Researcher: The target is a MerR family transcriptional regulator from Alphaproteobacteria, and the sequence may cover only one domain of it.
Target sequence: MSRVYSVEELVAAIPGLTLTRLRRLEASEVVRPMITDDAAPAYRAVDRARLQLACHLSEVFDLDEDALGLVMDLVDRMHGLHAELDALLRAVAEQPEPVRRELGRAFIRYRRARGRAPE
Starting nanobody, the first reference: QVQLQESGGGLVQAGGSLRLSCVASGRSFSHSLVVWFRQAPGKERKFVAAILLVLIRYAESVKGRFTISRDNAKNTVHLQMNSLKPEDTAVYYCHSLDALTGEQYWGKGTQVTVSS

Folding the sequences together gives this model.
């Protein structure tokens, strides 16, 4: 069961969140409200967490609004990649030991070839 | 429950180095925004450095001297502090914001003392 939040509750609960910032984050799809029967926006716990992160990033990294949207998109892409990797690893774990070993050795070879630090 | 533990503080002469560590227990740290703050006696807590994934920022007073890094295999964030000055004397706190849940955690702090 998920708790939902109103706009007023979010603005009160999250330092640095304003209505203007919330609307911009909605426009860039960082957060998408649920539509209630009253046409009032409602936000899930995951939305509150994303807004908390966005506001904290803005404060700590001194990001303008455009940069904040970009960083949140990058965080999402990295989370997506982690989810894909986790799914792949679970599929590999279902394979017989010789196959798992062979895949592991191949993976290490590819990482060694591409193992330089990110730019 | 998530707990943060700082280590690596101590007494060092000016110009020396220390390496602080912040270790999370319980939950993975890899997707958390981790921030080092410091608080000198009688002063307000101040930002030092932050890391989220590959994004890193430093306070101007420590740029070029401090380096923040993350070791996801050990669930640890490090703060390498070089060319230490007496002005760096403070209790250093690790703070974590979980990017998925919004949960925030603080360590108890580790004392860094730089003698002239």
């Amino acid at each position: 069961m998920s708790r939902v939040y109103s706009v007023e509750e979010l603005v009160a609960a999250i330092p640095g969140l304003t209505l203007t910032r919330l609307r911009r984050l909605e426009a860039s799809e960082v957060v998408r409200p649920m539509i209630t029967d009253d046409a009032a926006p409602a936000y899930r716990a995951v939305d509150r967490a994303r807004l908390q992160l966005a506001c904290h990033l803005s404060e700590v990294f001194d990001l303008d609004e455009d940069a904040l949207g970009l960083v949140m998109d990058l965080v999402d892409r990295m989370h997506g990649l982690h989810a894909e990797l986790d799914a792949l690893l679970r599929a590999v774990a279902e394979q017989p030991e010789p196959v798992r070993r062979e895949l592991g050795r191949a993976f290490i070879r590819y990482r060694r070839a591409r193992g330089r630090a990110p730019e | 429950q998530v707990q943060l533990q700082e280590s690596g503080g101590g007494l060092v002469q000016a110009g020396g180095s220390l390496r602080l560590s912040c270790v999370a227990s319980g939950r993975s740290f890899s997707h958390s925004l981790v921030v080092w703050f410091r608080q000198a006696p009688g002063k307000e807590r101040k930002f030092v450095a932050a890391i989220l994934l590959v994004l890193i920022r430093y306070a101007e007073s420590v740029k070029g001297r401090f380096t923040i890094s993350r070791d996801n295999a050990k669930n640890t964030v490090h703060l390498q502090m070089n060319s230490l000055k007496p002005e760096d004397t403070a209790v250093y706190y690790c703070h974590s914001l979980d990017a998925l849940t919004g949960e925030q955690y603080w360590g108890k702090g580790t004392q860094v003392t730089v003698s002239s």
Every structure and every verdict here is a prediction model's reading of the interface, not a laboratory measurement.

Researcher: The first step is G102L, in CDR3 of the binder. What does swapping glycine for a large greasy side chain do?

Modeller: G102L is predicted to impair binding, so the starting design remains the reference. The model can't place residue 102 dependably against the target with either side chain, so there are no contacts to explain the result.

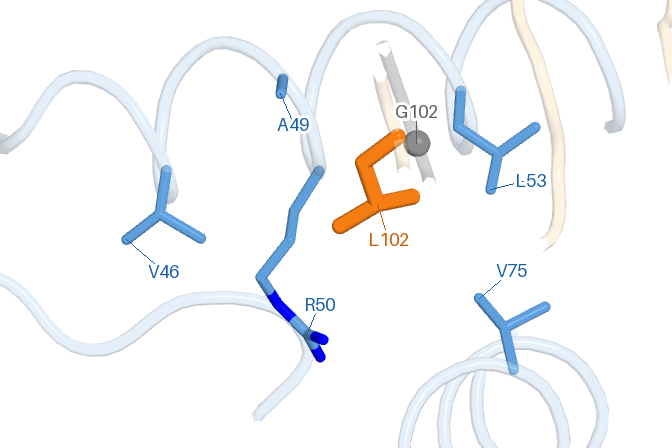
G102L, with the old side chain gray, the new one orange and the target's V46, A49, R50, L53 and V75 blue. Dashes in these pictures mark polar contacts in a single prediction; the discussion ignores those that don't recur across predictions.

Researcher: The next step pairs two mutations, H31D in CDR1 and A99T in CDR3. How does the pair fare?

Modeller: It is predicted to bind far better, and it becomes the reference. Neither original residue has a dependable placement. Afterwards the binder's D31 lies against the target's M78 and hydrogen-bonds to H82, while T99 sits against L53 and hydrogen-bonds to H79. A likely reason is polarity: an acid and a hydroxyl can both pair with histidines, which a histidine and an alanine did not do here. The two mutations arrive together, so the gain can't be divided between them.

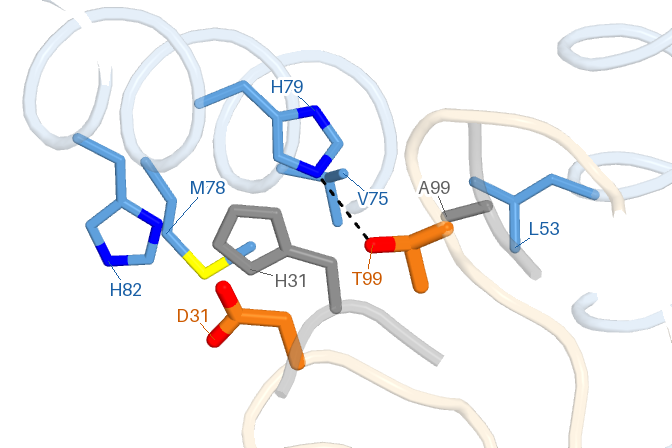
H31D and A99T near the target's L53, V75, M78, H79 and H82.

Researcher: Now L33V in CDR1 together with T99G in CDR3. Both trim the side chain. Does the reference feel it?

Modeller: The pair comes out level with the reference, which stays. V33 still rests against the target's H56 and F61, as L33 did. G99 merely grazes A49, L53 and H79, and the hydrogen bond to H79 is gone. Meanwhile the binder's L52 gains contact with L57, L55 with L63 and R57 with D62. Those new contacts may offset the loss at 99, which suggests that T99's bond is useful but not indispensable.

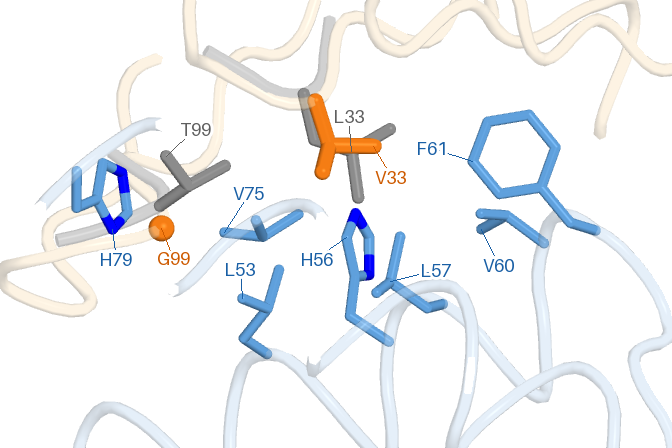
L33V and T99G near the target's L53, H56, L57, V60, F61, V75 and H79.

Researcher: L100Q is a single mutation in CDR3, replacing a greasy side chain with a polar one of similar length. Which way does it go?

Modeller: Neither way: the prediction puts it about even, and the reference is unchanged. L100 touches the target's H79, and so does Q100. Histidine is itself polar and partly aromatic, so it can probably accept either neighbor.

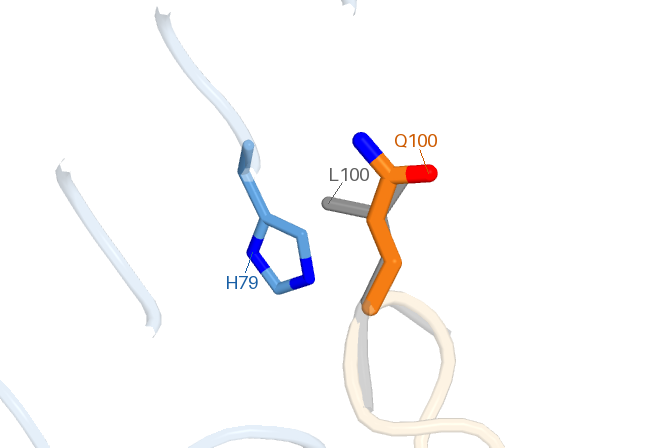
L100Q beside the target's H79.

Researcher: G102L comes up again, this time on the reference that carries D31 and T99. Is the answer different?

Modeller: It comes out far behind in the prediction, and the reference stands. Here G102 does have a placement, lightly touching the target's A49 and Q52, and with L102 that placement is lost. The probable reason is size: glycine lies close to the target's surface, and leucine's bulk may not fit there.

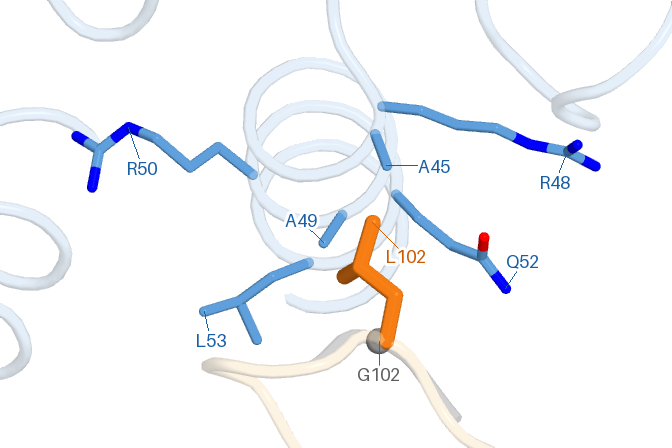
G102L, superposed on the reference pose, near the target's A45, R48, A49, R50, Q52 and L53.

Researcher: Two CDR2 mutations follow, L52V and L55K. One shortens a greasy side chain and the other introduces a positive charge. What happens?

Modeller: The pair is predicted to bind far worse and is not kept. In the reference, the binder's L52 sits against the target's F61, and L55 against F61 and V71. Neither replacement has a dependable placement. A charged lysine is probably a poor match for a greasy patch made by phenylalanine and valine, though the pair doesn't show how much L52V contributes.

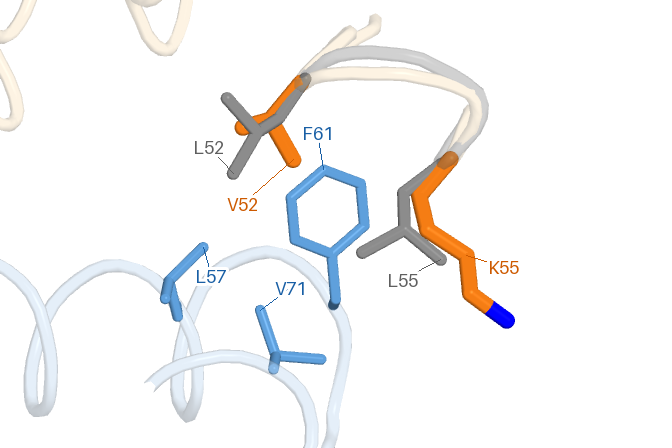
L52V and L55K, superposed on the reference pose, near the target's L57, F61 and V71.

Researcher: What about L55V in CDR2 with T99P in CDR3? The first keeps the greasy character, and the second removes a hydroxyl.

Modeller: This pair also falls far behind in the prediction, so the reference holds. L55's contacts with the target's F61 and V71 disappear, as do T99's contact with L53 and its hydrogen bond to H79. Proline can't replace that hydroxyl and it stiffens the loop, which may be part of the trouble. Since G99 was tolerated alongside L33V, losing the hydroxyl alone is unlikely to be the whole story.

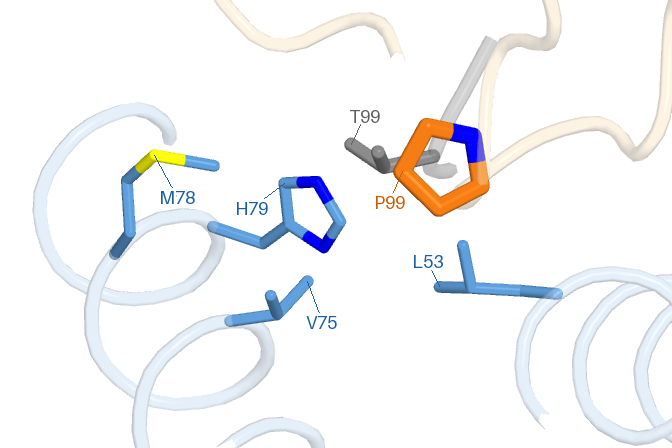
T99P, superposed on the reference pose, near the target's L53, V75, M78 and H79.

Researcher: Back to CDR1, with L33D and V35Y together. One adds a negative charge, the other a large aromatic ring.

Modeller: The double mutant is predicted to bind far worse, and the reference stays. L33 had rested against the target's H56 and F61, and V35 against V60; neither D33 nor Y35 finds a dependable placement. Burying an acid's charge beside F61 is probably costly. Whether Y35 does harm of its own can't be told from this pair.

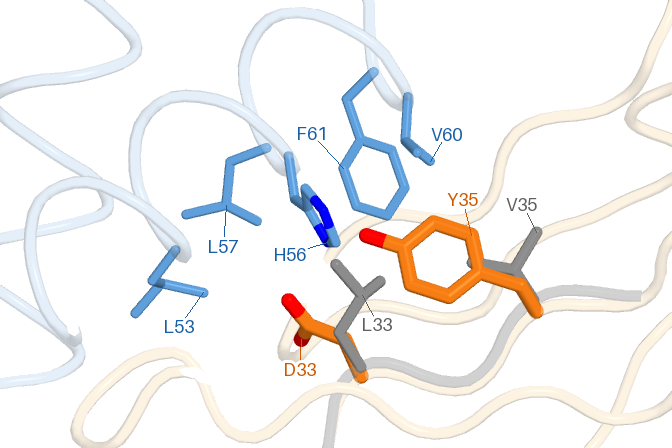
L33D and V35Y, superposed on the reference pose, near the target's L53, H56, L57, V60 and F61.

Researcher: Next come R57V in CDR2 and L97T in CDR3. What do those two residues do in the reference, and does the pair help?

Modeller: It is predicted to impair binding severely, so it isn't carried forward. In the reference, R57's side chain hydrogen-bonds to the backbone of the target's E59 and V60 and lies along V60 and F61, while L97 sits against L53 and H56. All of that is lost. Valine has no polar group to make R57's bonds, and threonine is smaller and more polar than leucine, so either change could plausibly hurt.

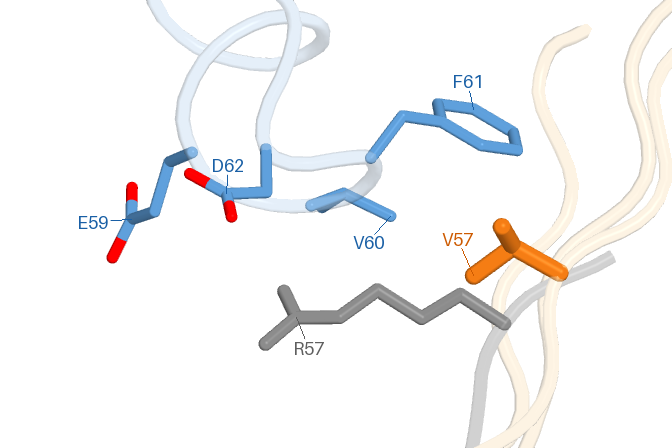
R57V near the target's E59, V60, F61 and D62.

Researcher: L33M and V35P come together in CDR1. Methionine is still greasy, while proline is rigid. Where does the pair land?

Modeller: Behind the reference, which remains in place. M33 actually reaches more of the target than L33 did, touching H56, L57, V60 and F61. P35, however, only skims H56 and V60, where V35 had firm contact with V60. The weakened contact at 35 may be the cause, but the pair doesn't isolate it.

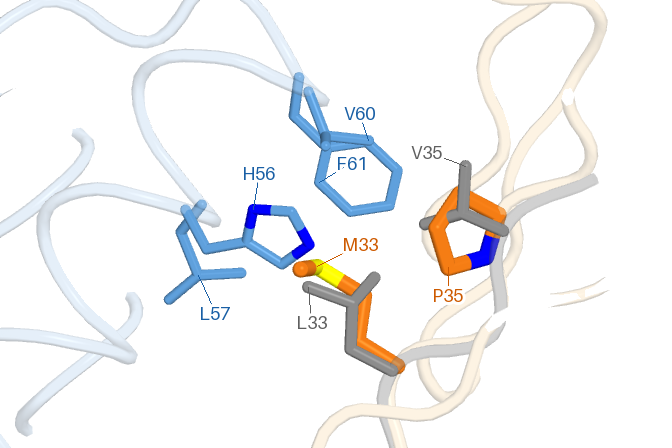
L33M and V35P near the target's H56, L57, V60 and F61.

Researcher: L53Y is a single mutation in CDR2, from a greasy side chain to an aromatic one with a hydroxyl. How is it judged?

Modeller: It is predicted to improve binding and becomes the new reference, now carrying D31, T99 and Y53. L53 and Y53 both rest against the target's M78, and the binder's D31 loses its own contact with M78. The contact list therefore explains little of the gain. One possibility is that tyrosine's broad ring covers the flexible methionine better.

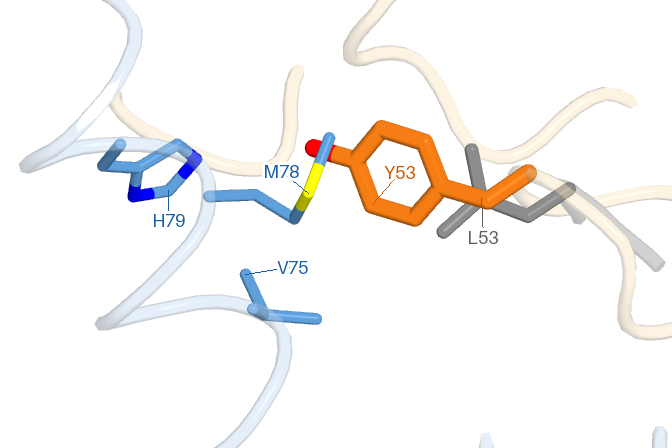
L53Y near the target's V75, M78 and H79.

Researcher: If tyrosine is acceptable at 53, what about L33Y in CDR1, tested alone?

Modeller: It falls far behind in the prediction, and the reference is kept. L33 touches the target's F61, whereas Y33 touches L53, H56, L57, V60 and F61. Yet the binder's L52 loses F61, and R57 loses its hydrogen bond to the backbone of V60. The larger ring probably crowds out its neighbors, so more contacts at one position don't make a better interface.

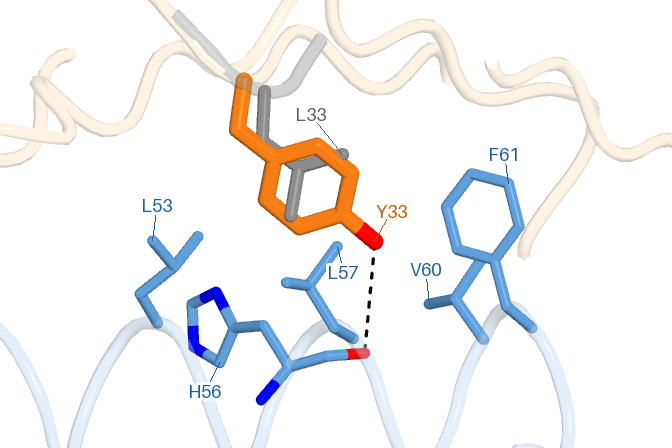
L33Y near the target's L53, H56, L57, V60 and F61.

Researcher: Does L33Y behave differently when L100Q accompanies it?

Modeller: No, the pair is still predicted to bind far worse, and the reference is unchanged. Y33 lies against the target's L53 and H56, and Q100 keeps L100's contact with H79. D31 gains H79 and Y53 gains V75, but V35 loses V60, L52 loses F61 and L97 loses L53. That again fits a bulky ring at 33 disturbing the greasy residues around it.

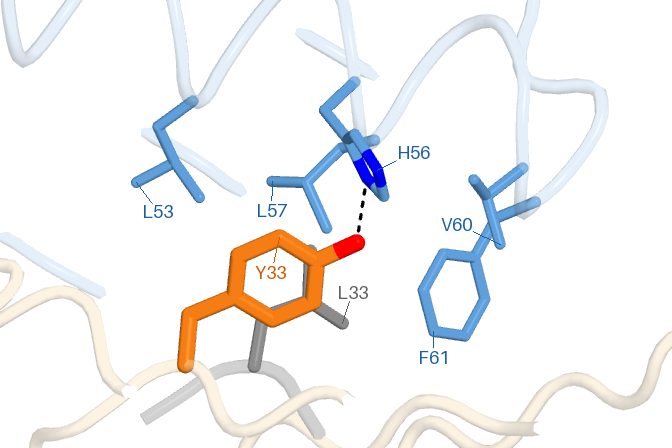
L33Y near the target's L53, H56, L57, V60 and F61.

Researcher: Then S30A in CDR1 with L100Q. Does removing the serine's hydroxyl matter?

Modeller: Apparently not: the pair is predicted to be on a par with the reference, which stays. Residue 30 has no steady contact with the target as serine or as alanine, and Q100 touches H79 just as L100 does. A position that stays clear of the target probably has little influence.

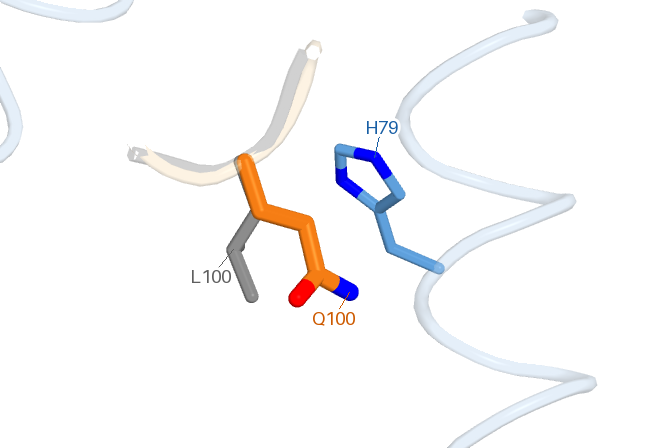
L100Q beside the target's H79.

Researcher: T101D puts a negative charge into CDR3. What does it change?

Modeller: Very little; the prediction ranks it alongside the reference, which is retained. T101 only brushes the target's A49, and D101 brushes A49 and R48. An acid near an arginine could be favorable, but so slight a contact probably counts for little.

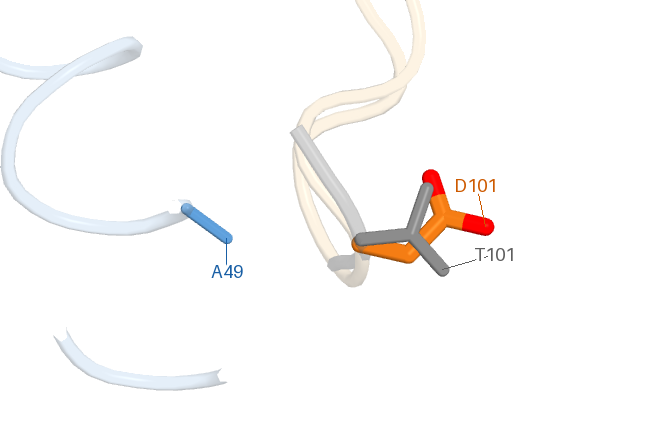
T101D near the target's A49.

Researcher: And L100Q combined with T101D?

Modeller: Again there is no meaningful predicted difference, and the reference carries on. Q100 keeps the contact with the target's H79, and D101 stays in glancing touch with A49, much as T101 was. Both mutations were neutral singly, and the pair looks simply additive.

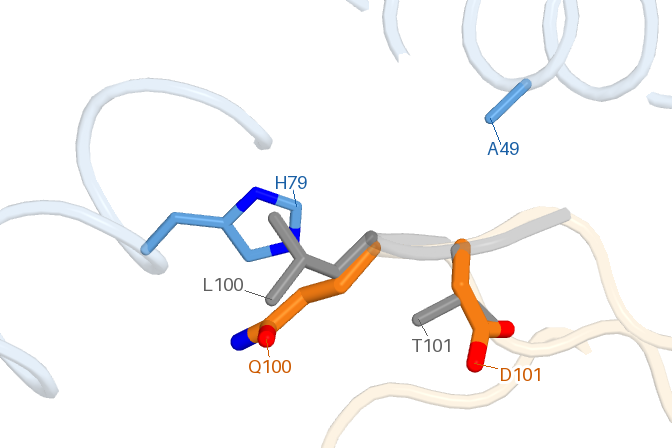
L100Q and T101D near the target's A49 and H79.

Researcher: L33Y returns, now with R57K in CDR2. Lysine keeps the positive charge of arginine. Does the pair hold up?

Modeller: It is predicted to bind worse than the reference, so it is dropped. K57 still lies against the target's V60 and F61 but loses the hydrogen bonds to the backbone of E59 and V60. Y33 touches L53, H56 and L57. D31 gains H79 and Y53 gains V75, while V35 loses V60, L52 loses F61 and L97 loses H56. Y33 is the likelier culprit, having done badly alone, but R57K needs a test without it.

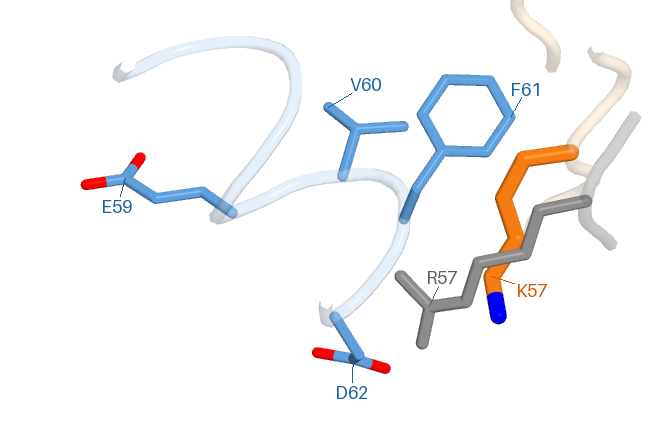
R57K near the target's E59, V60, F61 and D62.

Researcher: R57K with L100Q provides that test. What does it say?

Modeller: The pair is predicted to match the reference, which stays. That is surprising, because K57 keeps only F61 and loses the backbone hydrogen bonds, while V35 loses V60 and both A50 and L52 lose F61. Q100 holds on to H79. The contacts don't explain why so much loss goes unpunished.

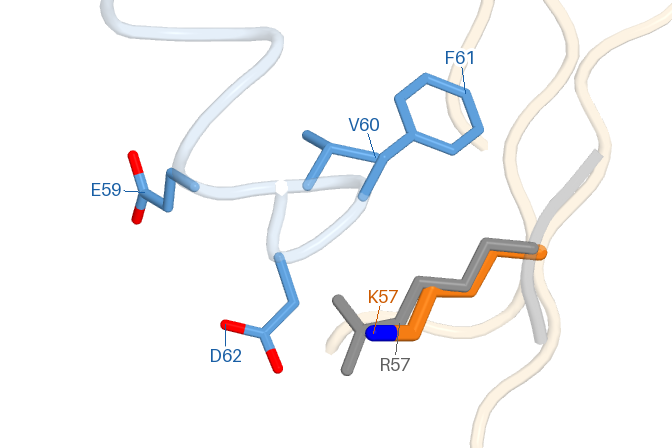
R57K near the target's E59, V60, F61 and D62.

Researcher: Now two CDR3 mutations, L100Y and G102A. One adds an aromatic ring, the other a single methyl group.

Modeller: The pair is predicted to bind better and becomes the reference. Y100 keeps the contact with the target's H79, and A102 rests firmly against A49 and Q52, which G102 only grazed. Elsewhere L33 gains V60 and Y53 gains V75. Alanine is perhaps small enough to fill the space where leucine failed, but the pair doesn't reveal which mutation matters more.

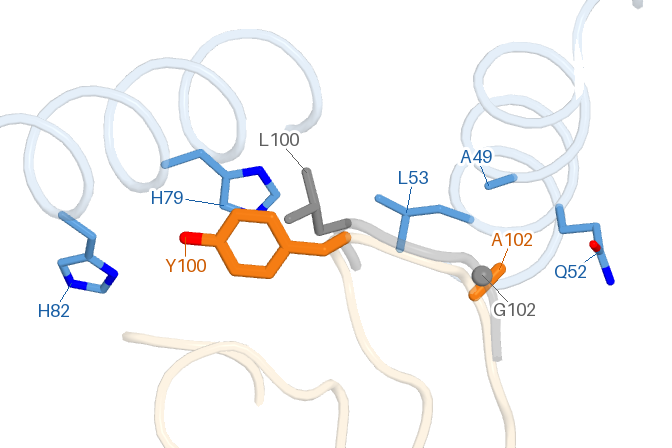
L100Y and G102A near the target's A49, Q52, L53, H79 and H82.

Researcher: Which design is the best overall?

Modeller: This last reference, carrying H31D, L53Y, A99T, L100Y and G102A. It is predicted to bind far better than the starting design, with a confident modelled interface.
Final nanobody: QVQLQESGGGLVQAGGSLRLSCVASGRSFSDSLVVWFRQAPGKERKFVAAILYVLIRYAESVKGRFTISRDNAKNTVHLQMNSLKPEDTAVYYCHSLDTYTAEQYWGKGTQVTVSS

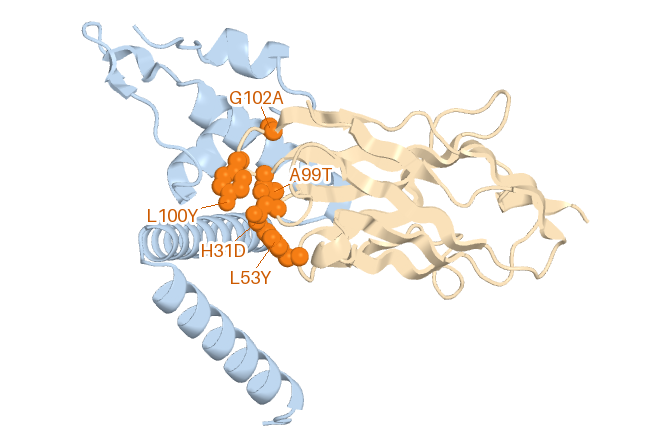
The whole final complex, with the target pale blue, the binder pale orange and the side chains that differ from the start as orange spheres.

Researcher: So what does this target want from a binder?

Modeller: The predictions favor a greasy core around the target's F61 and V60, formed by the binder's L33, V35, A50, L52 and L55, with L97 against L53 and H56. Position 33 wants a mid-sized greasy side chain: valine passes alongside T99G, while tyrosine fails alone. Charge at 33 or 55 is best avoided, though both were tested only in pairs. At 57, a long, positively charged side chain seems right: arginine makes the backbone bonds, lysine is tolerated, and valine appeared only in a failed pair.

Around the histidines, polar and aromatic groups do well. D31 bonds to H82 and T99 to H79, although glycine at 99 cost nothing beside L33V. Y53 covers V75 and M78 and is the one improvement seen in isolation. Position 100 is forgiving, accepting leucine, glutamine or tyrosine against H79. Position 102 should stay small: alanine belongs to a winning pair, while leucine is predicted to do harm both times. Positions 30 and 101 offer little leverage. Above all, judge a mutation by what its neighbors keep, as well as by what it touches itself.